# A minibinder against a DUF2384 domain-containing protein

The starting design was a helical minibinder of 63 residues, set against a DUF2384 domain-containing protein from Hyphomicrobiales.

Target sequence: MKTLLNRLSIATGIGDNAPDEPGARVGYRLARMSKAARQRAEALRRIAIEDLGSSERADRWLSERVPFLGHRRPIDMMHTRKGTAAVEHTLFNMRHGIYS

Starting binder: MTKEEALEIFERVMGGTIAFEVYKERLLKATSEAEKEVVIDGMKFYAEIQAPNEELRRLAERL

Co-folded model of the target and the binder:
């Protein structure tokens, strides 16, 4: 149990020194991703900017805990391909109505 | 896979929906491989969930 919980904490970035300010948190996480993961995350961030209307709104959303994502912060799960897809799906549903 | 191949598959599963039109526009205007990959991954995720039957769900898995 302790080992699994530790792995989940590490994977989600809980307990990290990530900044509280949304733009800084997003930058902090992006800088620690592999090149491929960062390129995907940056592409999704651009989509979020378009959907939410500004970089400030996008970074705020990416940094907030989202109930649909198990109360995880989107930016904390965008280091994986599956996490990025889950975040994109959540953003899509929020922006375009739930089921179209 | 090419944009055209991805759109052909996605249209067969999701054609006629708002989701299809949104993802089509995003894919066609994608300018980097990373952006294309993010969009196609989103199409796959959506199509696998929304497919109306098992045949179309299996088709979506090809994305």
């Amino acid at each position: 149990m302790k080992t699994l919980l530790n792995r989940l904490s590490i994977a989600t970035g809980i307990g990290d020194n990530a900044p509280d300010e949304p733009g800084a948190r997003v930058g902090y996480r992006l800088a620690r991703m592999s090149k491929a993961a960062r390129q995907r995350a940056e592409a999704l961030r651009r989509i979020a900017i378009e959907d939410l209307g500004s970089s400030e709104r996008a970074d705020r959303w990416l940094s907030e805990r989202v109930p649909f994502l198990g109360h995880r912060r989107p930016i904390d799960m965008m280091h994986t391909r599956k996490g990025t897809a889950a975040v994109e799906h959540t953003l899509f549903n929020m922006r375009h109505g739930i089921y179209s | 896979m090419t944009k055209e191949e991805a759109l052909e598959i996605f249209e067969r599963v999701m054609g006629g929906t708002i989701a299809f039109e949104v993802y089509k526009e995003r894919l066609l205007k994608a300018t980097s491989e990373a952006e294309k990959e993010v969009v196609i991954d989103g199409m796959k995720f959506y199509a696998e969930i929304q497919a109306p039957n098992e045949e179309l769900r299996r088709l979506a898995e090809r994305l």

The structures were modelled, and every gain, loss or lack of change described here is an estimate from computation, not a measurement.

Two binder helices met the target. From helix 2, Ala19, Val22 and Tyr23 gathered around target Phe92, while Arg26 and Lys29 paired with acidic side chains. Helix 3 ran from target Gln39 and Arg40, past Arg81, to His89. Each new design was made from the best so far, the working design, and compared with it.

## Around target Glu88 and Arg81

We began with Y23D and D41S. Binder Tyr23 had hydrogen-bonded to target Glu88 and packed against it and Phe92, while Asp41 had formed a salt bridge with target Arg81. Computed binding went down sharply, and no reliable pose emerged. Removing a ring, placing an acid near Glu88 and giving up a charge pair could each have contributed.

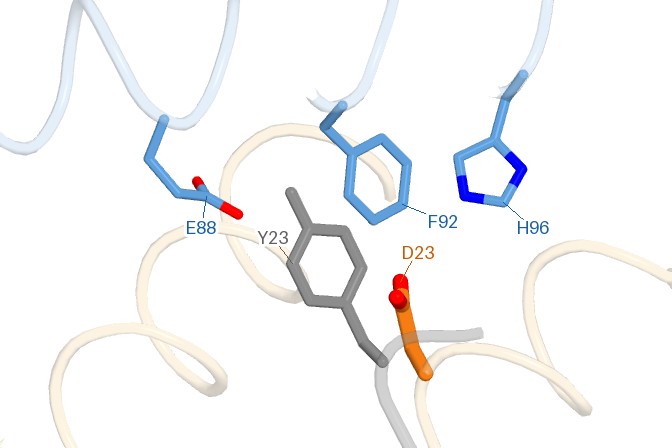
Y23D near target Glu88, Phe92 and His96, with the old side chain in gray, the new one in orange and target residues in blue. In every panel, a dashed line is a polar contact in that particular model; some don't hold up in repeat predictions, and the text doesn't count them.

Next came V38F and D41L, where the valine had rested on target Arg40 and the aspartate had paired with Arg81. This design was predicted to bind more weakly. Phe38 spread across target Arg40, Ala43, Leu44, Ile47, Thr84 and Glu88, and Leu41 lay on Arg81 and Ala85. But leucine cannot form a salt bridge, and those to target Asp51 and Glu50 also disappeared. The extra packing apparently did not repay the lost charge pairs.

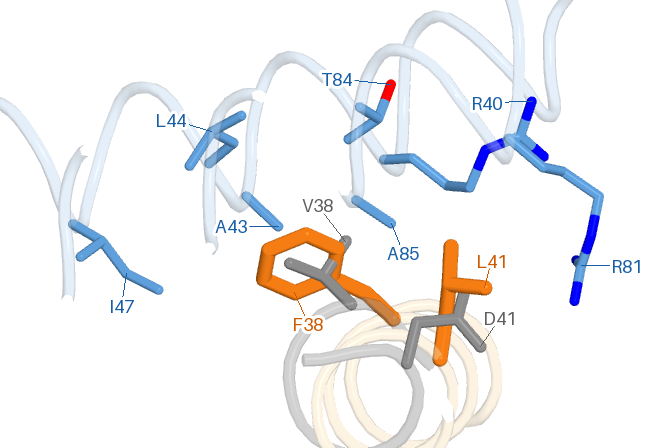
V38F and D41L among target Arg40, Leu44, Ile47, Arg81 and Ala85.

## The edges and the Phe92 patch

S32Y and I49L changed two marginal residues: Ser32, in a binder loop, had grazed target Arg46, and Ile49 had grazed His89. The result was far inferior by the score. Tyr32 packed on target Ala43 and hydrogen-bonded to Arg46, Leu49 remained marginal, and binder Glu37 lost its packing on Arg81. These contacts hardly explain so large a drop.

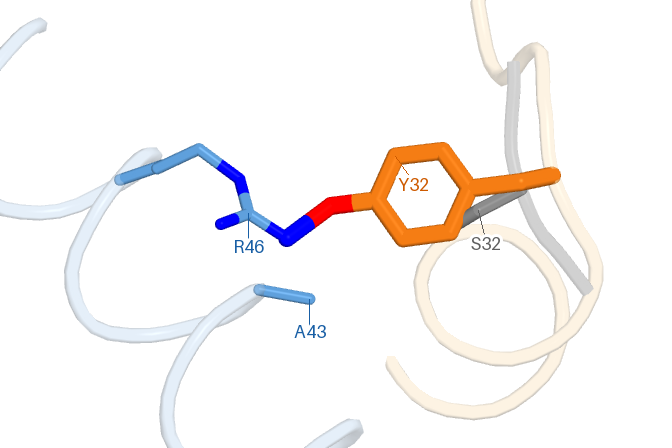
S32Y beside target Ala43 and Arg46.

V22S and K29N replaced a valine lying on target Phe92 and His96 and a lysine paired with target Glu50. Computed binding fell. Ser22 kept both neighbors and added a hydrogen bond to His96, but Asn29 found no lasting partner, and binder Arg26 sat close to the like charge of target Arg95. The missing salt bridge or the poorer electrostatics may have outweighed the new bond.

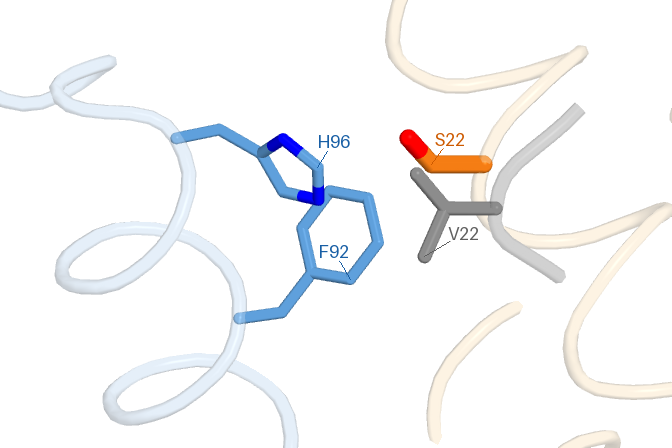
V22S against target Phe92 and His96.

In A34G and F45Y, the alanine had touched target Gln39 and the phenylalanine had packed on His89. The pair was predicted to destabilize the complex greatly, and the binder could not be placed with confidence. Glycine tends to loosen a helix, and tyrosine adds a hydroxyl that needs room and a partner; either might have been responsible.

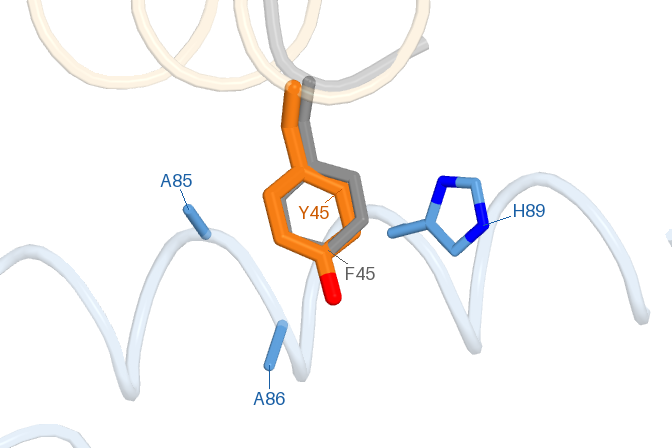
F45Y near target Ala85, Ala86 and His89.

Another design combined E35R, at a residue resting on target Ala43, with Y46V, at a ring packed on target His89 and Phe92. It was predicted to bind much more weakly and had no dependable pose. Valine probably could not cover the same surface, and Arg35 would bring positive charge toward an arginine-rich target helix.

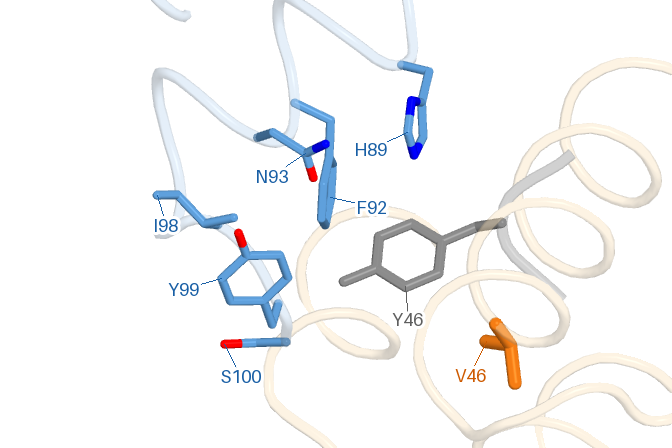
Y46V, laid onto the earlier design's pose, near target His89, Phe92 and Ile98.

Then came V22A and R57K. Val22 had packed on target Phe92 and His96, whereas Arg57, on binder helix 4, had no persistent target contact. Computed binding went up, and this became the working design. Ala22 kept both partners, and Lys57 stayed off the interface. Binder Arg26 now reached Phe92, Val38 reached Leu44, and Glu35 moved from Ala43 to Ile47, although Ala19 eased off Phe92. The helices may have settled better, but neither replacement was tested alone.

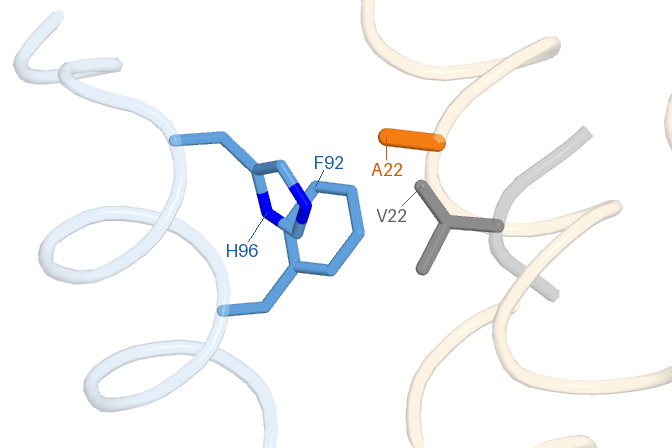
V22A beside target Phe92 and His96.

## Along helix 3 and across to helix 2

A19V and D41Q altered an alanine that brushed target Phe92 and Ile98 and the aspartate paired with Arg81. The design was far inferior by the score, with no trustworthy pose. Glutamine offers hydrogen bonds but no negative charge, and the branched valine may have fitted its helix poorly.

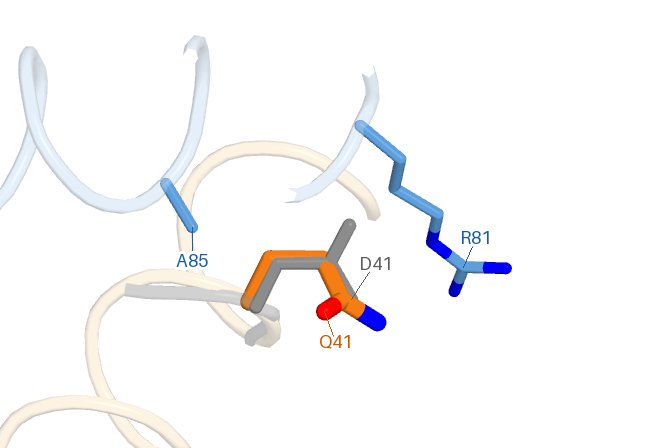
D41Q, laid onto the earlier design's pose, near target Arg81 and Ala85.

With D41E and F45Q, the positions in play were again the partner of target Arg81 and the phenylalanine, which now covered target Ala85, Ala86 and His89. Computed binding dropped steeply. Glu41 only skimmed Arg81 and Ala85, and Gln45 packed on Ala85 alone. Although glutamate kept the charge, it made no salt bridge, suggesting that side-chain length mattered too.

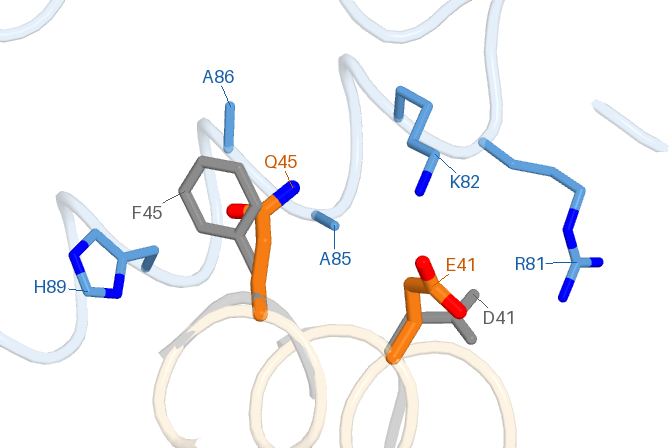
D41E and F45Q near target Arg81, Ala85, Ala86 and His89.

V38I and V39L each added one carbon. Val38 had nestled among target Arg40, Leu44, Thr84 and Glu88, while Val39 had scarcely reached Ile47. Together they were predicted to destabilize the complex severely. Ile38 traded Thr84 and Glu88 for Ala43 and Ile47, and Leu39 remained peripheral. The salt bridges from binder Arg26 to Glu88 and Lys29 to Glu50 were lost, so the added bulk may have shifted the helices out of register.

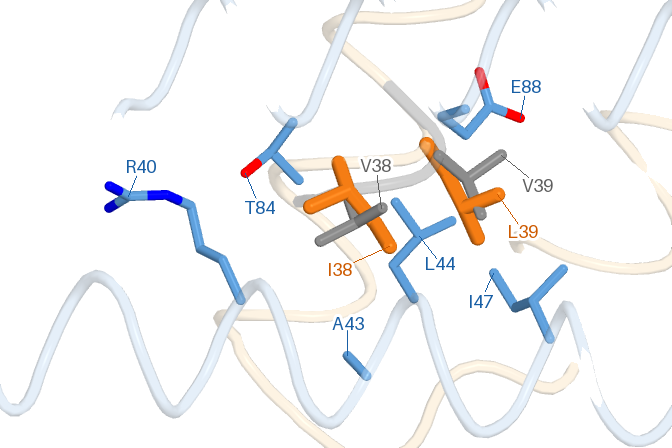
V38I and V39L among target Arg40, Ala43, Leu44, Ile47, Thr84 and Glu88.

A22R and E35R put arginines where alanine had touched target Phe92 and His96 and glutamate had lain on Ile47. Much weaker binding was predicted, and the pose was uncertain. Repulsion is a plausible cause, since target Arg95 lay near the first site and Arg46 near the second.

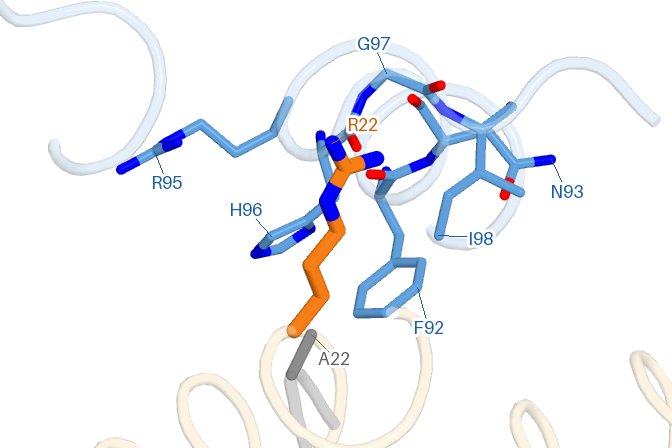
A22R, laid onto the earlier design's pose, near target Phe92, Arg95 and His96.

E35D and D41E shortened the acid on target Ile47 and lengthened the one paired with Arg81. Computed binding again went far down, leaving no credible pose. Net charge had not changed, which pointed toward reach and geometry, or toward aspartate's lower preference for a helix at position 35.

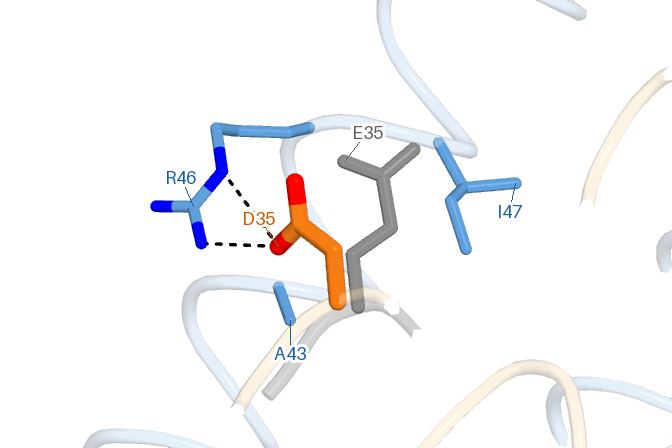
E35D near target Ala43, Arg46 and Ile47.

## The region of His89 and His96

A19L and I49L concerned two light contacts, Ala19 with target Phe92 and Ile98, and Ile49 with His89. By the score, this design was greatly inferior. Leu19 packed on Phe92, but Leu49 lost steady touch with the target and binder Phe45 left Ala86. Such modest shifts leave the size of the loss unexplained.

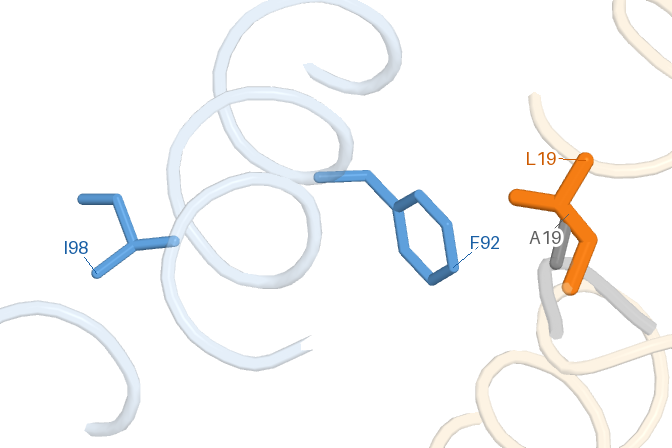
A19L beside target Phe92 and Ile98.

We then saw I18R and F45V. Ile18 had lacked a stable target contact, and Phe45 had spanned target Ala85, Ala86 and His89. The new sequence was predicted to bind more tightly and became the working design. Arg18 just reached target His96, Val45 packed only on His89, and binder Arg26 left Phe92. The contacts offer no clear reason, though arginine may have suited an exposed position, or a compact valine may have fitted more easily.

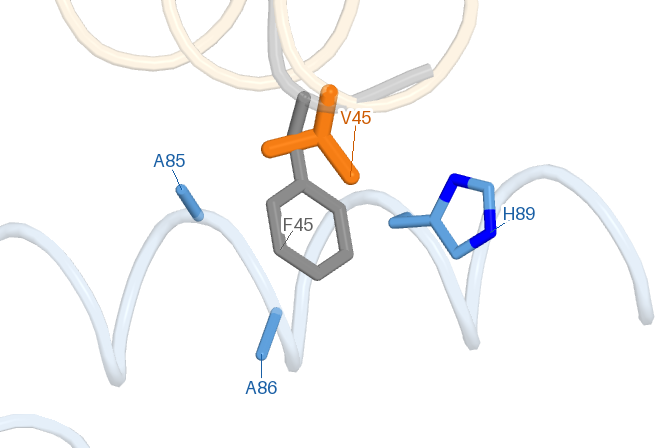
F45V near target Ala85, Ala86 and His89.

A22D and Y23A changed the alanine on target Phe92 and His96 and the tyrosine on Glu88 and Phe92. They were predicted to destabilize the complex strongly. Asp22 gained a salt bridge to target Arg95 and a hydrogen bond to His96, but Ala23 hardly reached Phe92 and lost Glu88. The new polar bonds seemingly could not offset losing the ring or placing a charge against Phe92.

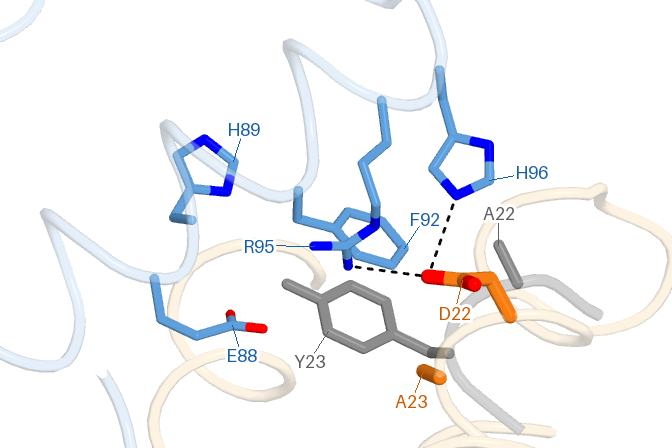
A22D and Y23A near target Glu88, Phe92, Arg95 and His96.

Y23I and Y46S replaced two tyrosines, one bound to target Glu88 and Phe92, the other packed on His89, Phe92 and Ile98. Computed binding went down. Ile23 retained only Phe92, and Ser46 made just a hydrogen bond to His89. Each kept part of what tyrosine offers, nonpolar surface or a hydroxyl, and that was probably too little.

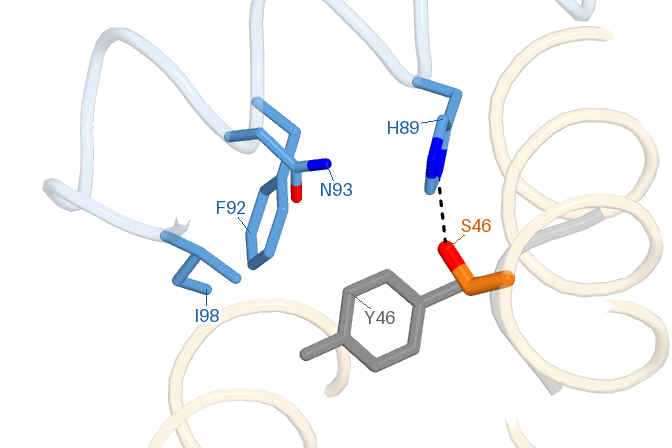
Y46S near target His89, Phe92 and Ile98.

## Both ends of the interface

Y23N revisited the tyrosine on target Glu88 and Phe92, together with A34M at the alanine touching Gln39. The design came out inferior by the score. Met34 extended over target Gln39, Arg40 and Ala43, while Asn23 touched only Phe92. Asparagine was presumably too short to reach Glu88, and the extra packing at the edge did not compensate.

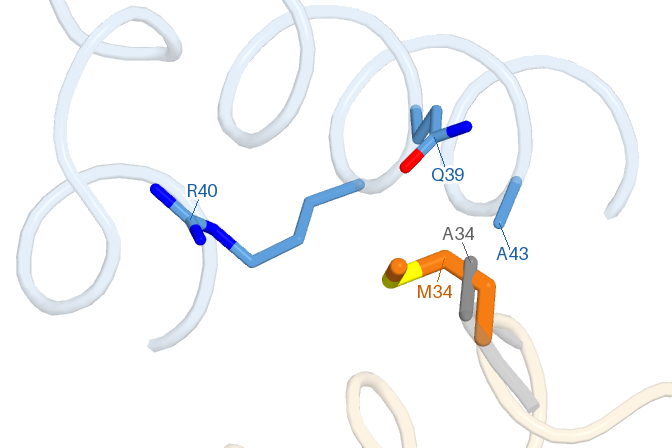
A34M against target Gln39, Arg40 and Ala43.

In A22L and E37Q, the alanine had lain on target Phe92 and His96, and the glutamate had packed on Arg40 and Arg81, forming a salt bridge with the latter. This pair was predicted to stabilize the complex and was carried forward. Leu22 kept both partners, and Gln37 packed on Arg81 without the bridge. Binder Arg18 gained a hydrogen bond to the His96 backbone, and Val45 reached Ala85. Leucine may have covered the rings well while favoring a helix, and Asp41 still supplied Arg81 with a countercharge.

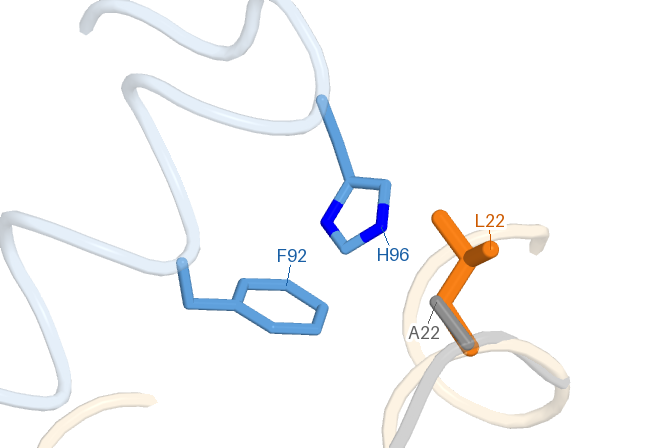
A22L against target Phe92 and His96.

D41V and Y46N replaced the aspartate that held target Arg81 and touched Ala85, and the tyrosine on His89 and Phe92. Computed binding fell a long way, and no convincing pose was found. Losing both a charge pair and broad ring packing was the likely cause.

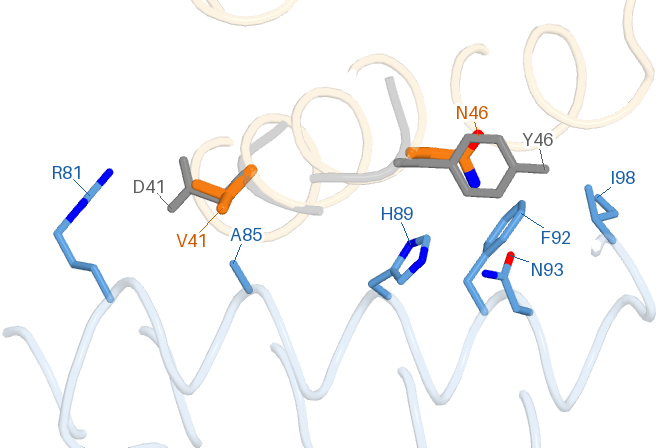
D41V and Y46N near target Arg81, Ala85, His89 and Phe92.

## What this target wants from a binder

The best design was the one completed by A22L and E37Q. Relative to the start it carried I18R, V22L, E37Q, F45V and R57K, had a confidently modelled interface, and was predicted to bind far more tightly.

Final binder: MTKEEALEIFERVMGGTRAFELYKERLLKATSEAEKQVVIDGMKVYAEIQAPNEELKRLAERL

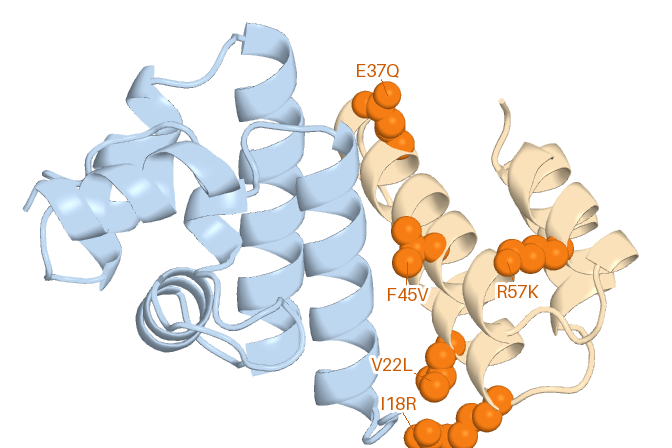
The whole final complex, with the target in pale blue, the binder in pale orange and side chains that differ from the start as orange spheres.

Because replacements came in pairs, the preferences at single positions remain inferences. The predictions favored tyrosines at binder positions 23 and 46, both packing on target Phe92, with the first hydrogen-bonding to Glu88 and the second covering His89. They also favored aspartate at 41 opposite target Arg81: every design that changed it, even to glutamate, lost computed binding. Binder Arg26 and Lys29 kept their salt bridges in the best design, the former with Asp51 and Glu88, the latter with Glu50.

Around these anchors, the predictions favored a nonpolar residue at 22, with leucine in the best design, valine at 38 and 45, and glutamate at 35 against target Ile47. Arginine at 18 could reach the His96 backbone, and position 37 did not need its charge. They argued against polar or charged residues at 22, extra bulk at 19, 38 or 39, arginine at 35 and leucine at 49, and against giving up a tyrosine or the Asp41 salt bridge for more contact elsewhere.